# Side-chain swaps in a minibinder against an HrcA DNA-binding domain protein

## The starting design

The starting design is a 79-residue minibinder that lays two helices against its target, the winged helix-turn-helix transcription repressor HrcA DNA-binding domain-containing protein from a Gammaproteobacteria bacterium. All structures and binding effects here are computed, with none measured experimentally.

Target sequence: MTAATEIQLSDRAETLLQELVRRYISDGEPVGSRTLSRESGLELSAATIRNVMADLEDLGLIRSPHTSSGRVPTQLGYRVFVDTMLKVKPLDAASVDEINSGLASARDPES

Starting binder: SNDPIVYFLKWLLRVKKQMLDAHEALAQKAIAYAKKTKSKERRERAEKLIRQIRENQAELQRRYDMVKELLEAQIKLNQ

Backbone model:
Amino acid sequence: MTAATEIQLSDRAETLLQELVRRYISDGEPVGSRTLSRESGLELSAATIRNVMADLEDLGLIRSPHTSSGRVPTQLGYRVFVDTMLKVKPLDAASVDEINSGLASARDPES
Amino acid sequence: SNDPIVYFLKWLLRVKKQMLDAHEALAQKAIAYAKKTKSKERRERAEKLIRQIRENQAELQRRYDMVKELLEAQIKLNQ
């Protein structure tokens, strides 16, 4: 049973998580609500940002590494960021099967 | 120290590398298939698949680079 694939985020929460992860990658430092409000280009009030960050923390996607610090992504937060917000298009399964069958199987008729 | 997030990110890098390698192996199979088949329709499907594979490799490479940056940032944060 995996909890990561069952997490549903609002568009606002997804946007904020994405921005927090991007900022953390860029700076390597815990990300504060002031930073997200001031520097991210999000058109959200400071109060809204704090509330969404609290929601993300309650879901286990971000945490505070030290008292009075900003937030960093957790292992689950990175998983959600990678798996749900950055997508790779699925390959056409029939075409993949055709290629594999055509090269490997004696059952593939010559054409 | 032993940081579970660092361990997870290293594991994720290995997974992304394996996906990149699997995509390349499939691309080479599709290229060989396209050269061998006499069917124009089968060749066109293989060529379309090759394009899809290459697009995925570009995105997988970007994800690999991003995970690598996350790993480096996490290691620095632990210092």
């Amino acid at each position: 049973m995996t909890a990561a694939t069952e997490i549903q985020l609002s568009d606002r929460a997804e946007t904020l998580l994405q921005e927090l992860v991007r900022r953390y990658i860029s700076d390597g430092e815990p990300v504060g609500s002031r930073t997200l409000s001031r520097e991210s280009g999000l058109e959200l009030s400071a109060a809204t940002i704090r509330n969404v960050m609290a929601d993300l923390e309650d879901l286990g996607l971000i945490r505070s590494p030290h008292t009075s610090s900003g937030r960093v992504p957790t292992q689950l937060g990175y998983r959600v960021f990678v798996d749900t917000m950055l997508k790779v298009k699925p390959l056409d399964a029939a075409s993949v099967d055709e290629i594999n069958s055509g090269l490997a199987s004696a059952r593939d008729p010559e054409s | 120290s032993n940081d579970p997030i660092v361990y997870f990110l290293k594991w994720l890098l290995r997974v992304k590398k394996q996906m990149l390698d699997a995509h390349e192996a499939l691309a080479q199979k599709a290229i060989a298939y396209a050269k061998k088949t006499k069917s124009k329709e089968r060749r066109e499907r293989a060529e379309k698949l090759i394009r899809q594979i290459r697009e995925n490799q570009a995105e997988l490479q970007r994800r690999y680079d991003m995970v690598k940056e996350l790993l480096e940032a996490q290691i620095k944060l632990n210092q």

At one end of the interface, binder Ile5, Phe8 and Leu12 on helix 1 line the target from Gln75 to Val82, while binder Leu70 on helix 2 meets target Ile25. In the middle, helix 2 follows the target loop around Val88. At the other end, both helices meet the target helix carrying Val96, Glu98 and Ile99.

Each mutant is built on and compared with the reference, the best design so far.

## Y33I

Y33I, in helix 1, is predicted to be deleterious. Binder Tyr33 hydrogen-bonds to target Glu98 and rests against Glu98, Ile99, Gly102 and Leu103. The mutant cannot be placed reliably on the target, plausibly because isoleucine lacks both the hydroxyl and the ring's reach. Tyrosine stays.

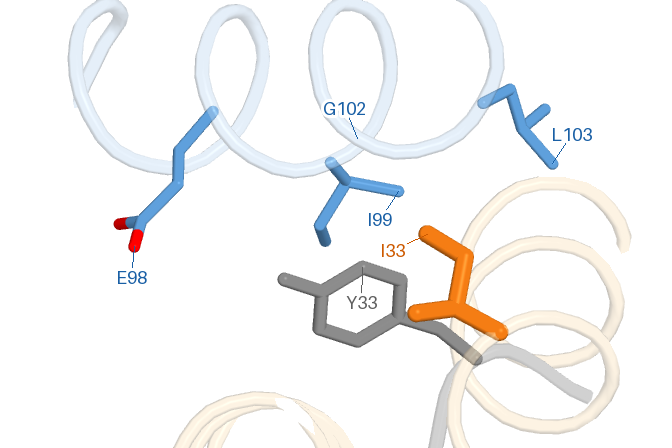
Y33I, with the old side chain in gray, the new one in orange, and target Glu98, Ile99, Gly102 and Leu103 in blue. In every panel, a dashed line is a polar contact in that particular model; the description keeps to bonds found in a majority of the models.

## N56G

The N56G mutant scores below the reference and is dropped. From helix 2, binder Asn56 touches target Val88 and hydrogen-bonds to the backbone of target Lys89. Glycine gives no dependable pose; it removes the bonding amide and may also loosen the helix.

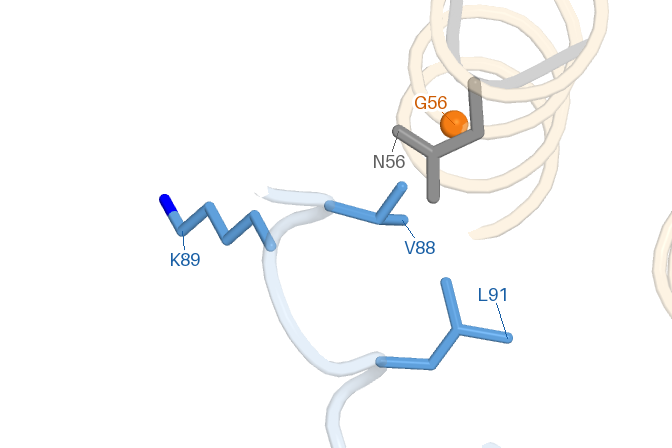
N56G beside target Val88, Lys89 and Leu91.

## L26A

For L26A, the predicted effect is negative. Binder Leu26 on helix 1 covers target Val96, and with alanine the binder's placement becomes uncertain. This design seems to rely on that hydrophobic contact, and leucine is retained.

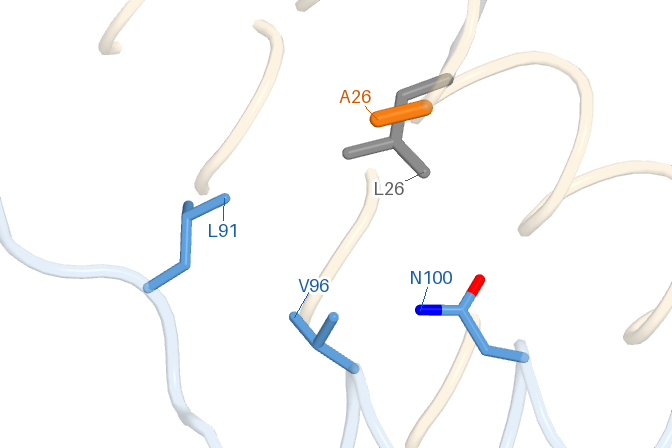
L26A with target Leu91, Val96 and Asn100.

## R42V/N56M

Together, the helix 2 swaps R42V/N56M score below the reference. They remove the charge that pairs binder Arg42 with target Glu98 and the amide that links binder Asn56 to the target Lys89 backbone. No trustworthy pose emerges, and either loss could be responsible. Neither swap is kept.

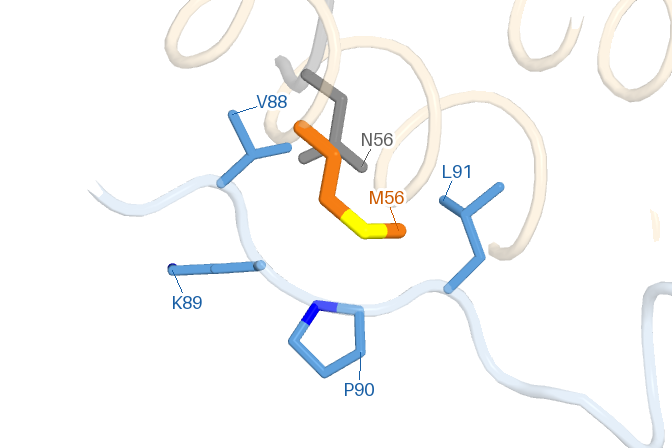
N56M laid onto the earlier design's pose, near target Val88, Lys89, Pro90 and Leu91.

## A30I/E69K

A30I/E69K is predicted to be strongly deleterious and is discarded. Binder Ala30 on helix 1 sits against target Ile99, whereas binder Glu69 on helix 2 has no consistent partner. The mutant's placement is unresolved. Crowding by the branched isoleucine is a reasonable guess, but the charge reversal may also contribute.

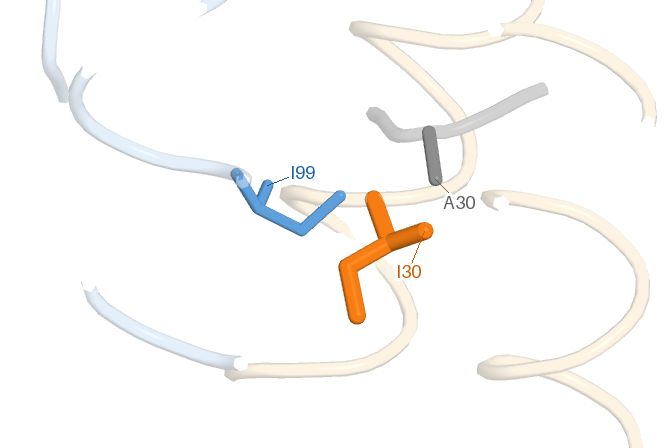
A30I facing target Ile99.

## L49K

L49K has a negative predicted effect, so the reference stands. On helix 2, binder Leu49 nestles among target Leu91, Ser95 and Val96. Lysine leaves the complex poorly defined, probably because its charge is costly to bury in this largely nonpolar patch.

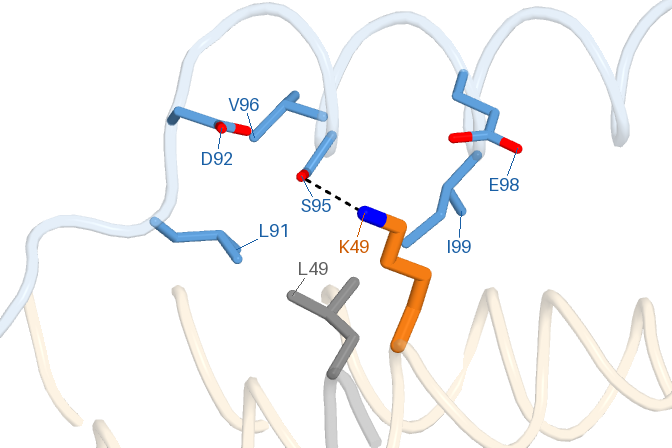
L49K among target Leu91, Ser95, Val96 and Ile99.

## L77I

Near the end of helix 2, L77I is predicted to be neutral. Leucine only grazes target Tyr24 and Gly28, while isoleucine settles against both. Binder Trp11, Gln52 and Ala73 also pick up target Met1, Leu91 and Ile25, respectively. The added contacts bring no evident benefit, and the swap is not adopted.

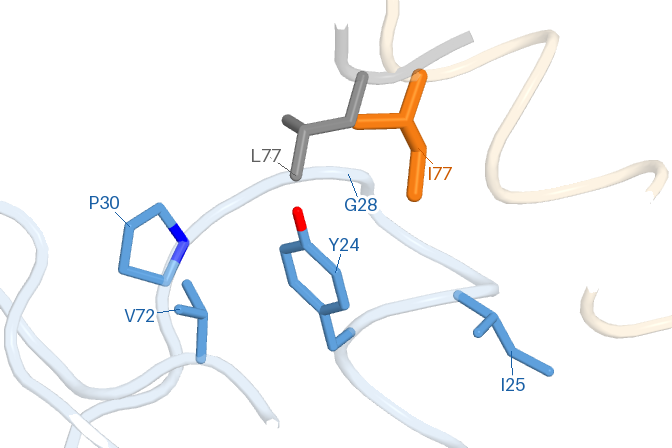
L77I near target Tyr24, Ile25 and Gly28.

## L70F

L70F scores about level with the reference. The ring keeps leucine's contact with target Ile25 and reaches target Arg22. Elsewhere, binder Phe8 trades target Arg79 for Phe81 and Val82, binder Ile5 gains target Ile25, and binder Glu59 loses target Val88. This helix 2 site appears to accept either hydrophobic residue, and leucine remains.

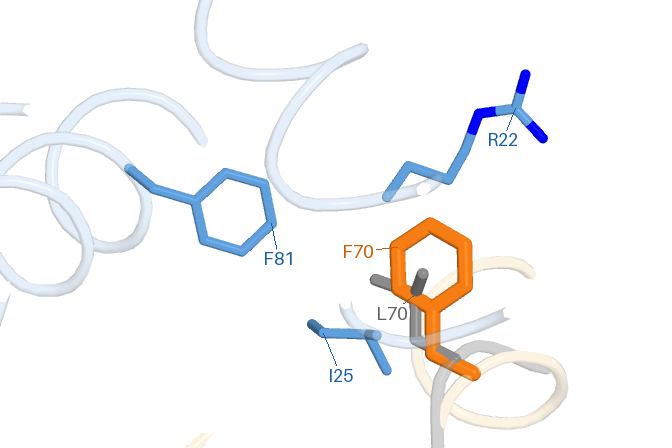
L70F with target Arg22, Ile25 and Phe81, the old binder laid onto the new pose.

## R45Y

The predicted effect of R45Y is negative. Binder Arg45 on helix 2 forms a salt bridge with target Glu98, which uncharged tyrosine cannot reproduce. That loss may explain why the mutant finds no convincing pose. Arginine stays.

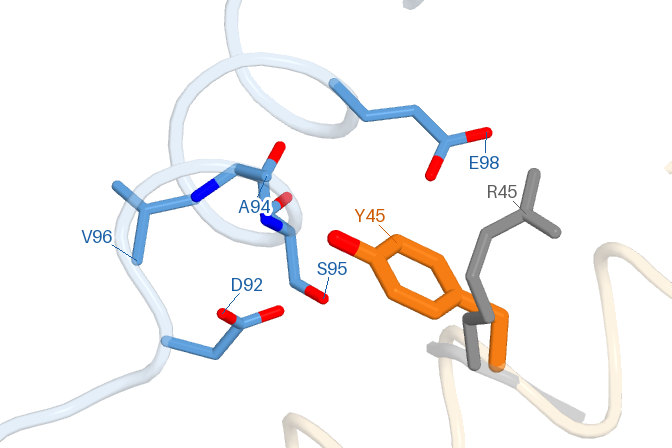
R45Y laid onto the earlier design's pose, near target Ala94, Ser95 and Glu98.

## A30G

A30G is predicted to be neutral and is not carried forward. Glycine retains little of alanine's contact with target Ile99, but binder Gln52, Arg63 and Ala73 gain target Leu91, Val82 and Ile25, respectively. Being small may matter more at this position than supplying a methyl group.

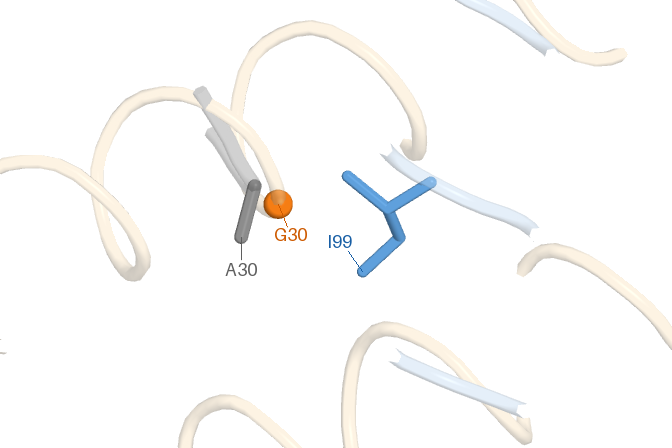
A30G opposite target Ile99.

## L49V

With L49V, the predicted effect is negligible. Valine meets target Ile99 in place of Leu91, Ser95 and Val96. Binder Ala46 also reaches target Ile99 and binder Gln52 picks up target Lys89 and Leu91, while binder Glu59 leaves target Val88. A smaller nonpolar residue seems tolerable when its neighbours compensate. The starting design remains the reference.

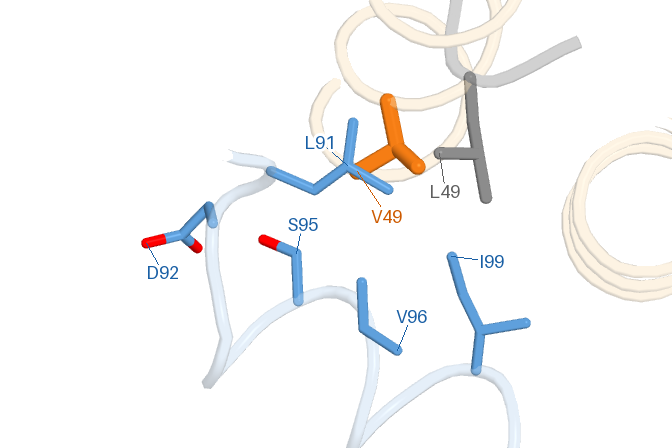
L49V with target Leu91, Ser95, Val96 and Ile99.

## F8M

The helix 1 mutant F8M scores above the reference and replaces it. Phenylalanine lies against target Gln75, Tyr78 and Arg79; with methionine, the pose shifts and the side chain meets target Tyr78, Phe81 and Val82. Binder Ile5, Trp11 and Leu12 gain target Ile25, Leu86 and Met85, respectively, while binder Glu59 loses target Val88. The flexible chain plausibly helps the helix settle onto a more hydrophobic surface.

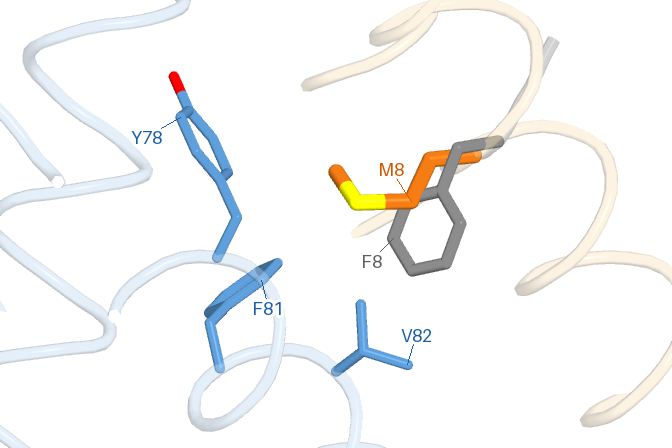
F8M with target Tyr78, Phe81 and Val82, the old binder laid onto the new pose.

## L26A

Repeated on the reference carrying F8M, L26A is predicted to be neutral. Alanine gives up target Val96, binder Lys29 loses its hydrogen bond to target Asn100, and binder Ala30 parts from target Ile99. The same swap scores below the starting design, so Met8 may make these contacts less necessary. The reference keeps Leu26.

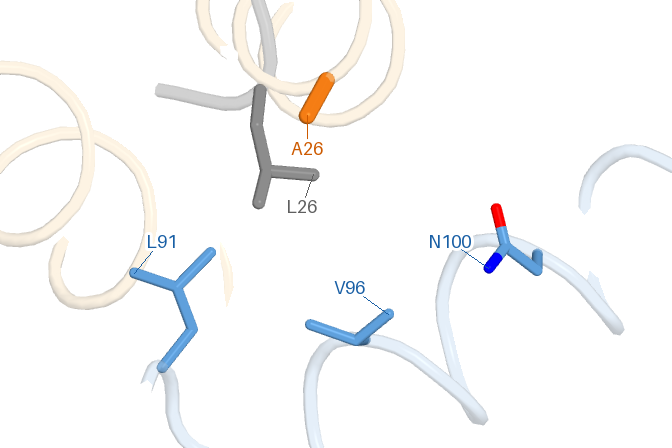
L26A beside target Leu91, Val96 and Asn100.

## W11Y/Q74R

W11Y/Q74R is predicted to be strongly beneficial, and both swaps enter the reference. On helix 1, tyrosine only brushes target Val82 and Leu86, where tryptophan makes fuller contact. On helix 2, arginine preserves glutamine's contact with target Ile25 and adds a hydrogen bond to its backbone. Binder Leu9 also reaches that isoleucine. The new bond is an attractive explanation, but relief from tryptophan's bulk is possible too, and neither swap is tested alone.

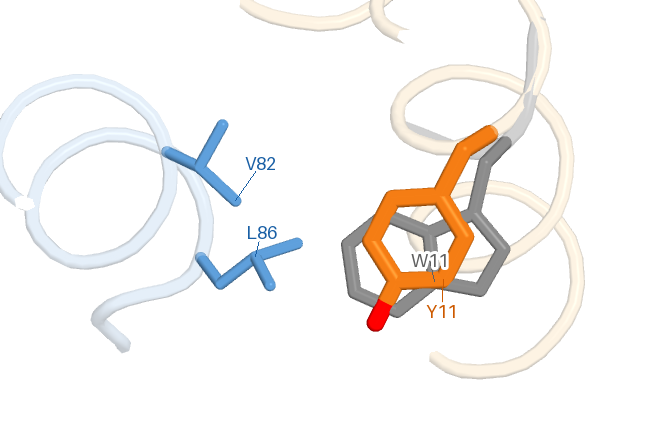
W11Y next to target Val82 and Leu86.

## L12A/A46V

L12A/A46V scores far below the reference and is set aside. On helix 1, Ala12 scarcely reaches target Val82 and Leu86, which leucine covers, and binder Met8 loses target Phe81. On helix 2, Val46 firms up a marginal contact with target Ile99, and binder Arg63 gains a hydrogen bond to the target Lys87 backbone. Lost helix 1 packing probably outweighs these gains, although the two swaps' effects cannot be separated.

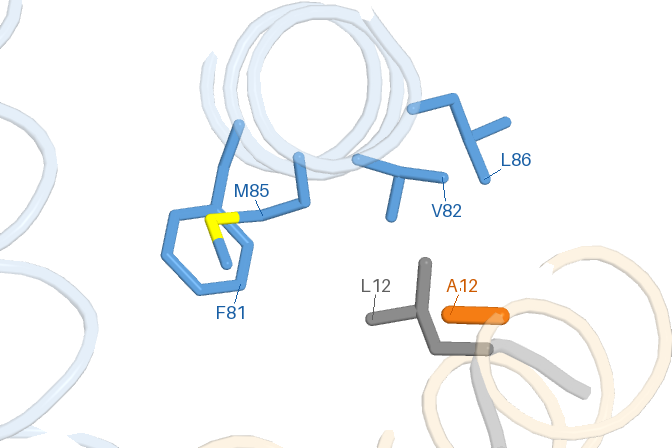
L12A with target Phe81, Val82, Met85 and Leu86.

## I5D/A30L

The helix 1 pair I5D/A30L has a large negative predicted effect. In the reference, binder Ile5 touches target Ile25 and Tyr78, and binder Ala30 meets target Ile99; the mutant has no reliable placement. Aspartate may bury a charge, leucine may crowd a tight site, or both. Neither is kept.

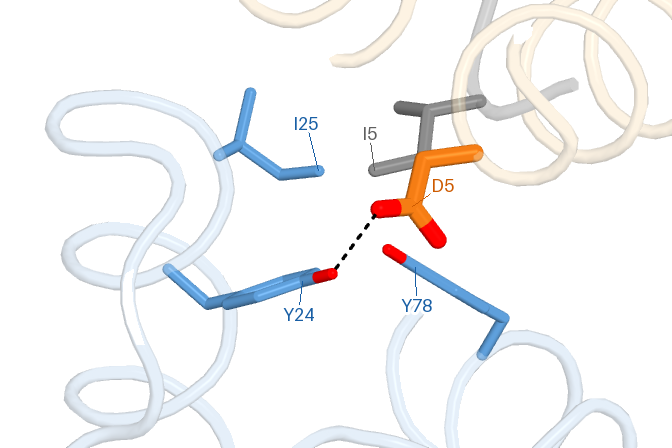
I5D near target Tyr24, Ile25 and Tyr78.

## R45K/L49Q

R45K/L49Q is predicted to be highly deleterious, leaving the reference unchanged. Despite keeping the charge, binder Lys45 makes only glancing contact with target Glu98 in place of arginine's salt bridge. Binder Gln49 retains target Ser95 and reaches Ile99, but gives up Leu91 and Val96. Lysine's shorter reach and glutamine's polarity could each contribute.

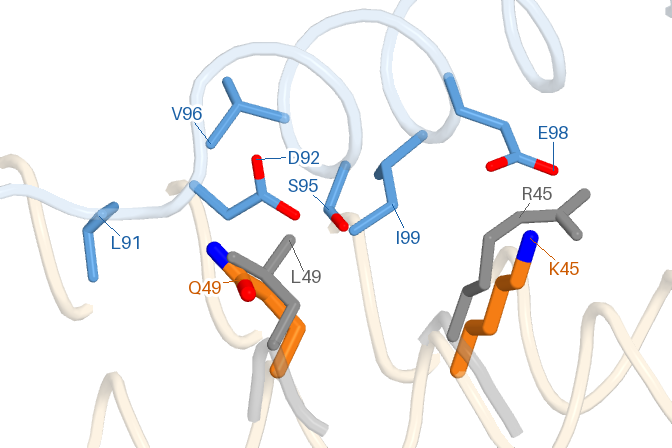
R45K/L49Q with target Leu91, Ser95, Val96, Glu98 and Ile99.

## K16I

The predicted effect of K16I is positive, and this mutant becomes the reference. Binder Lys16 on helix 1 touches target Met85 and hydrogen-bonds to its backbone, whereas isoleucine merely skims target Leu86. Binder Arg63 exchanges its backbone partner, target Thr84, for Met85 and Lys87, and binder Ala73 gains target Ser26. Isoleucine's own contacts do not explain the gain; removing lysine may free the target backbone for binder Arg63.

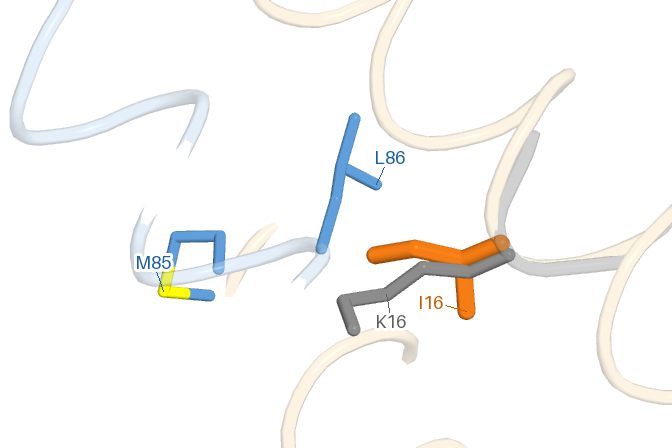
K16I beside target Met85 and Leu86.

## The resulting design

The best design overall carries F8M/W11Y/K16I/Q74R. It scores far above the start, and its interface is predicted with confidence.

Final binder: SNDPIVYMLKYLLRVIKQMLDAHEALAQKAIAYAKKTKSKERRERAEKLIRQIRENQAELQRRYDMVKELLEARIKLNQ

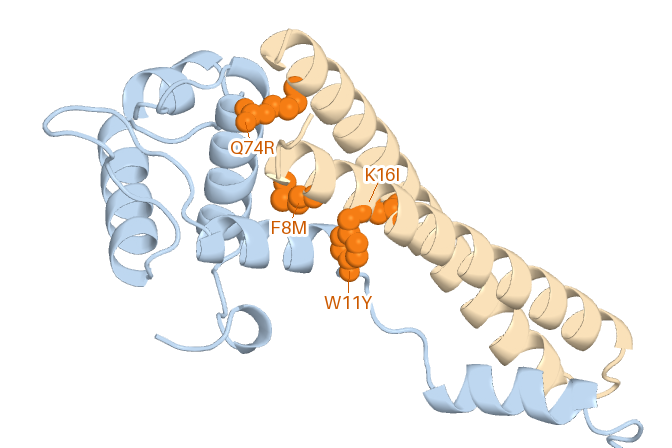
The whole final complex, with the target in pale blue, the binder in pale orange and the side chains that differ from the start as orange spheres.

## What this target wants from a binder

The predictions favor hydrophobic side chains at binder positions 5, 8 and 12, covering target Ile25, Tyr78, Phe81, Val82 and Leu86. Methionine is preferred to phenylalanine at 8, while the case for Ile5 and Leu12 rests on paired swaps. Binder Tyr11 and Arg74 are favored as a pair, and isoleucine is preferred to lysine at 16.

They also favor polar side chains that reach the target backbone: binder Asn56 to Lys89, binder Arg63 to Met85 and Lys87, and binder Arg74 to Ile25. Around target Glu98 and Ile99, the favored binder has Tyr33, arginines at 42 and 45, a small residue at 30 and a nonpolar one at 49.

On the binder, the predictions argue against isoleucine at 33, tyrosine at 45, lysine at 49 and glycine at 56. Paired swaps suggest, less firmly, avoiding charge at 5, truncation at 12, bulk at 30 and glutamine at 49. Leu26 matters in one background but not another, and extra hydrophobic contact at 70 or 77 brings no predicted gain in binding.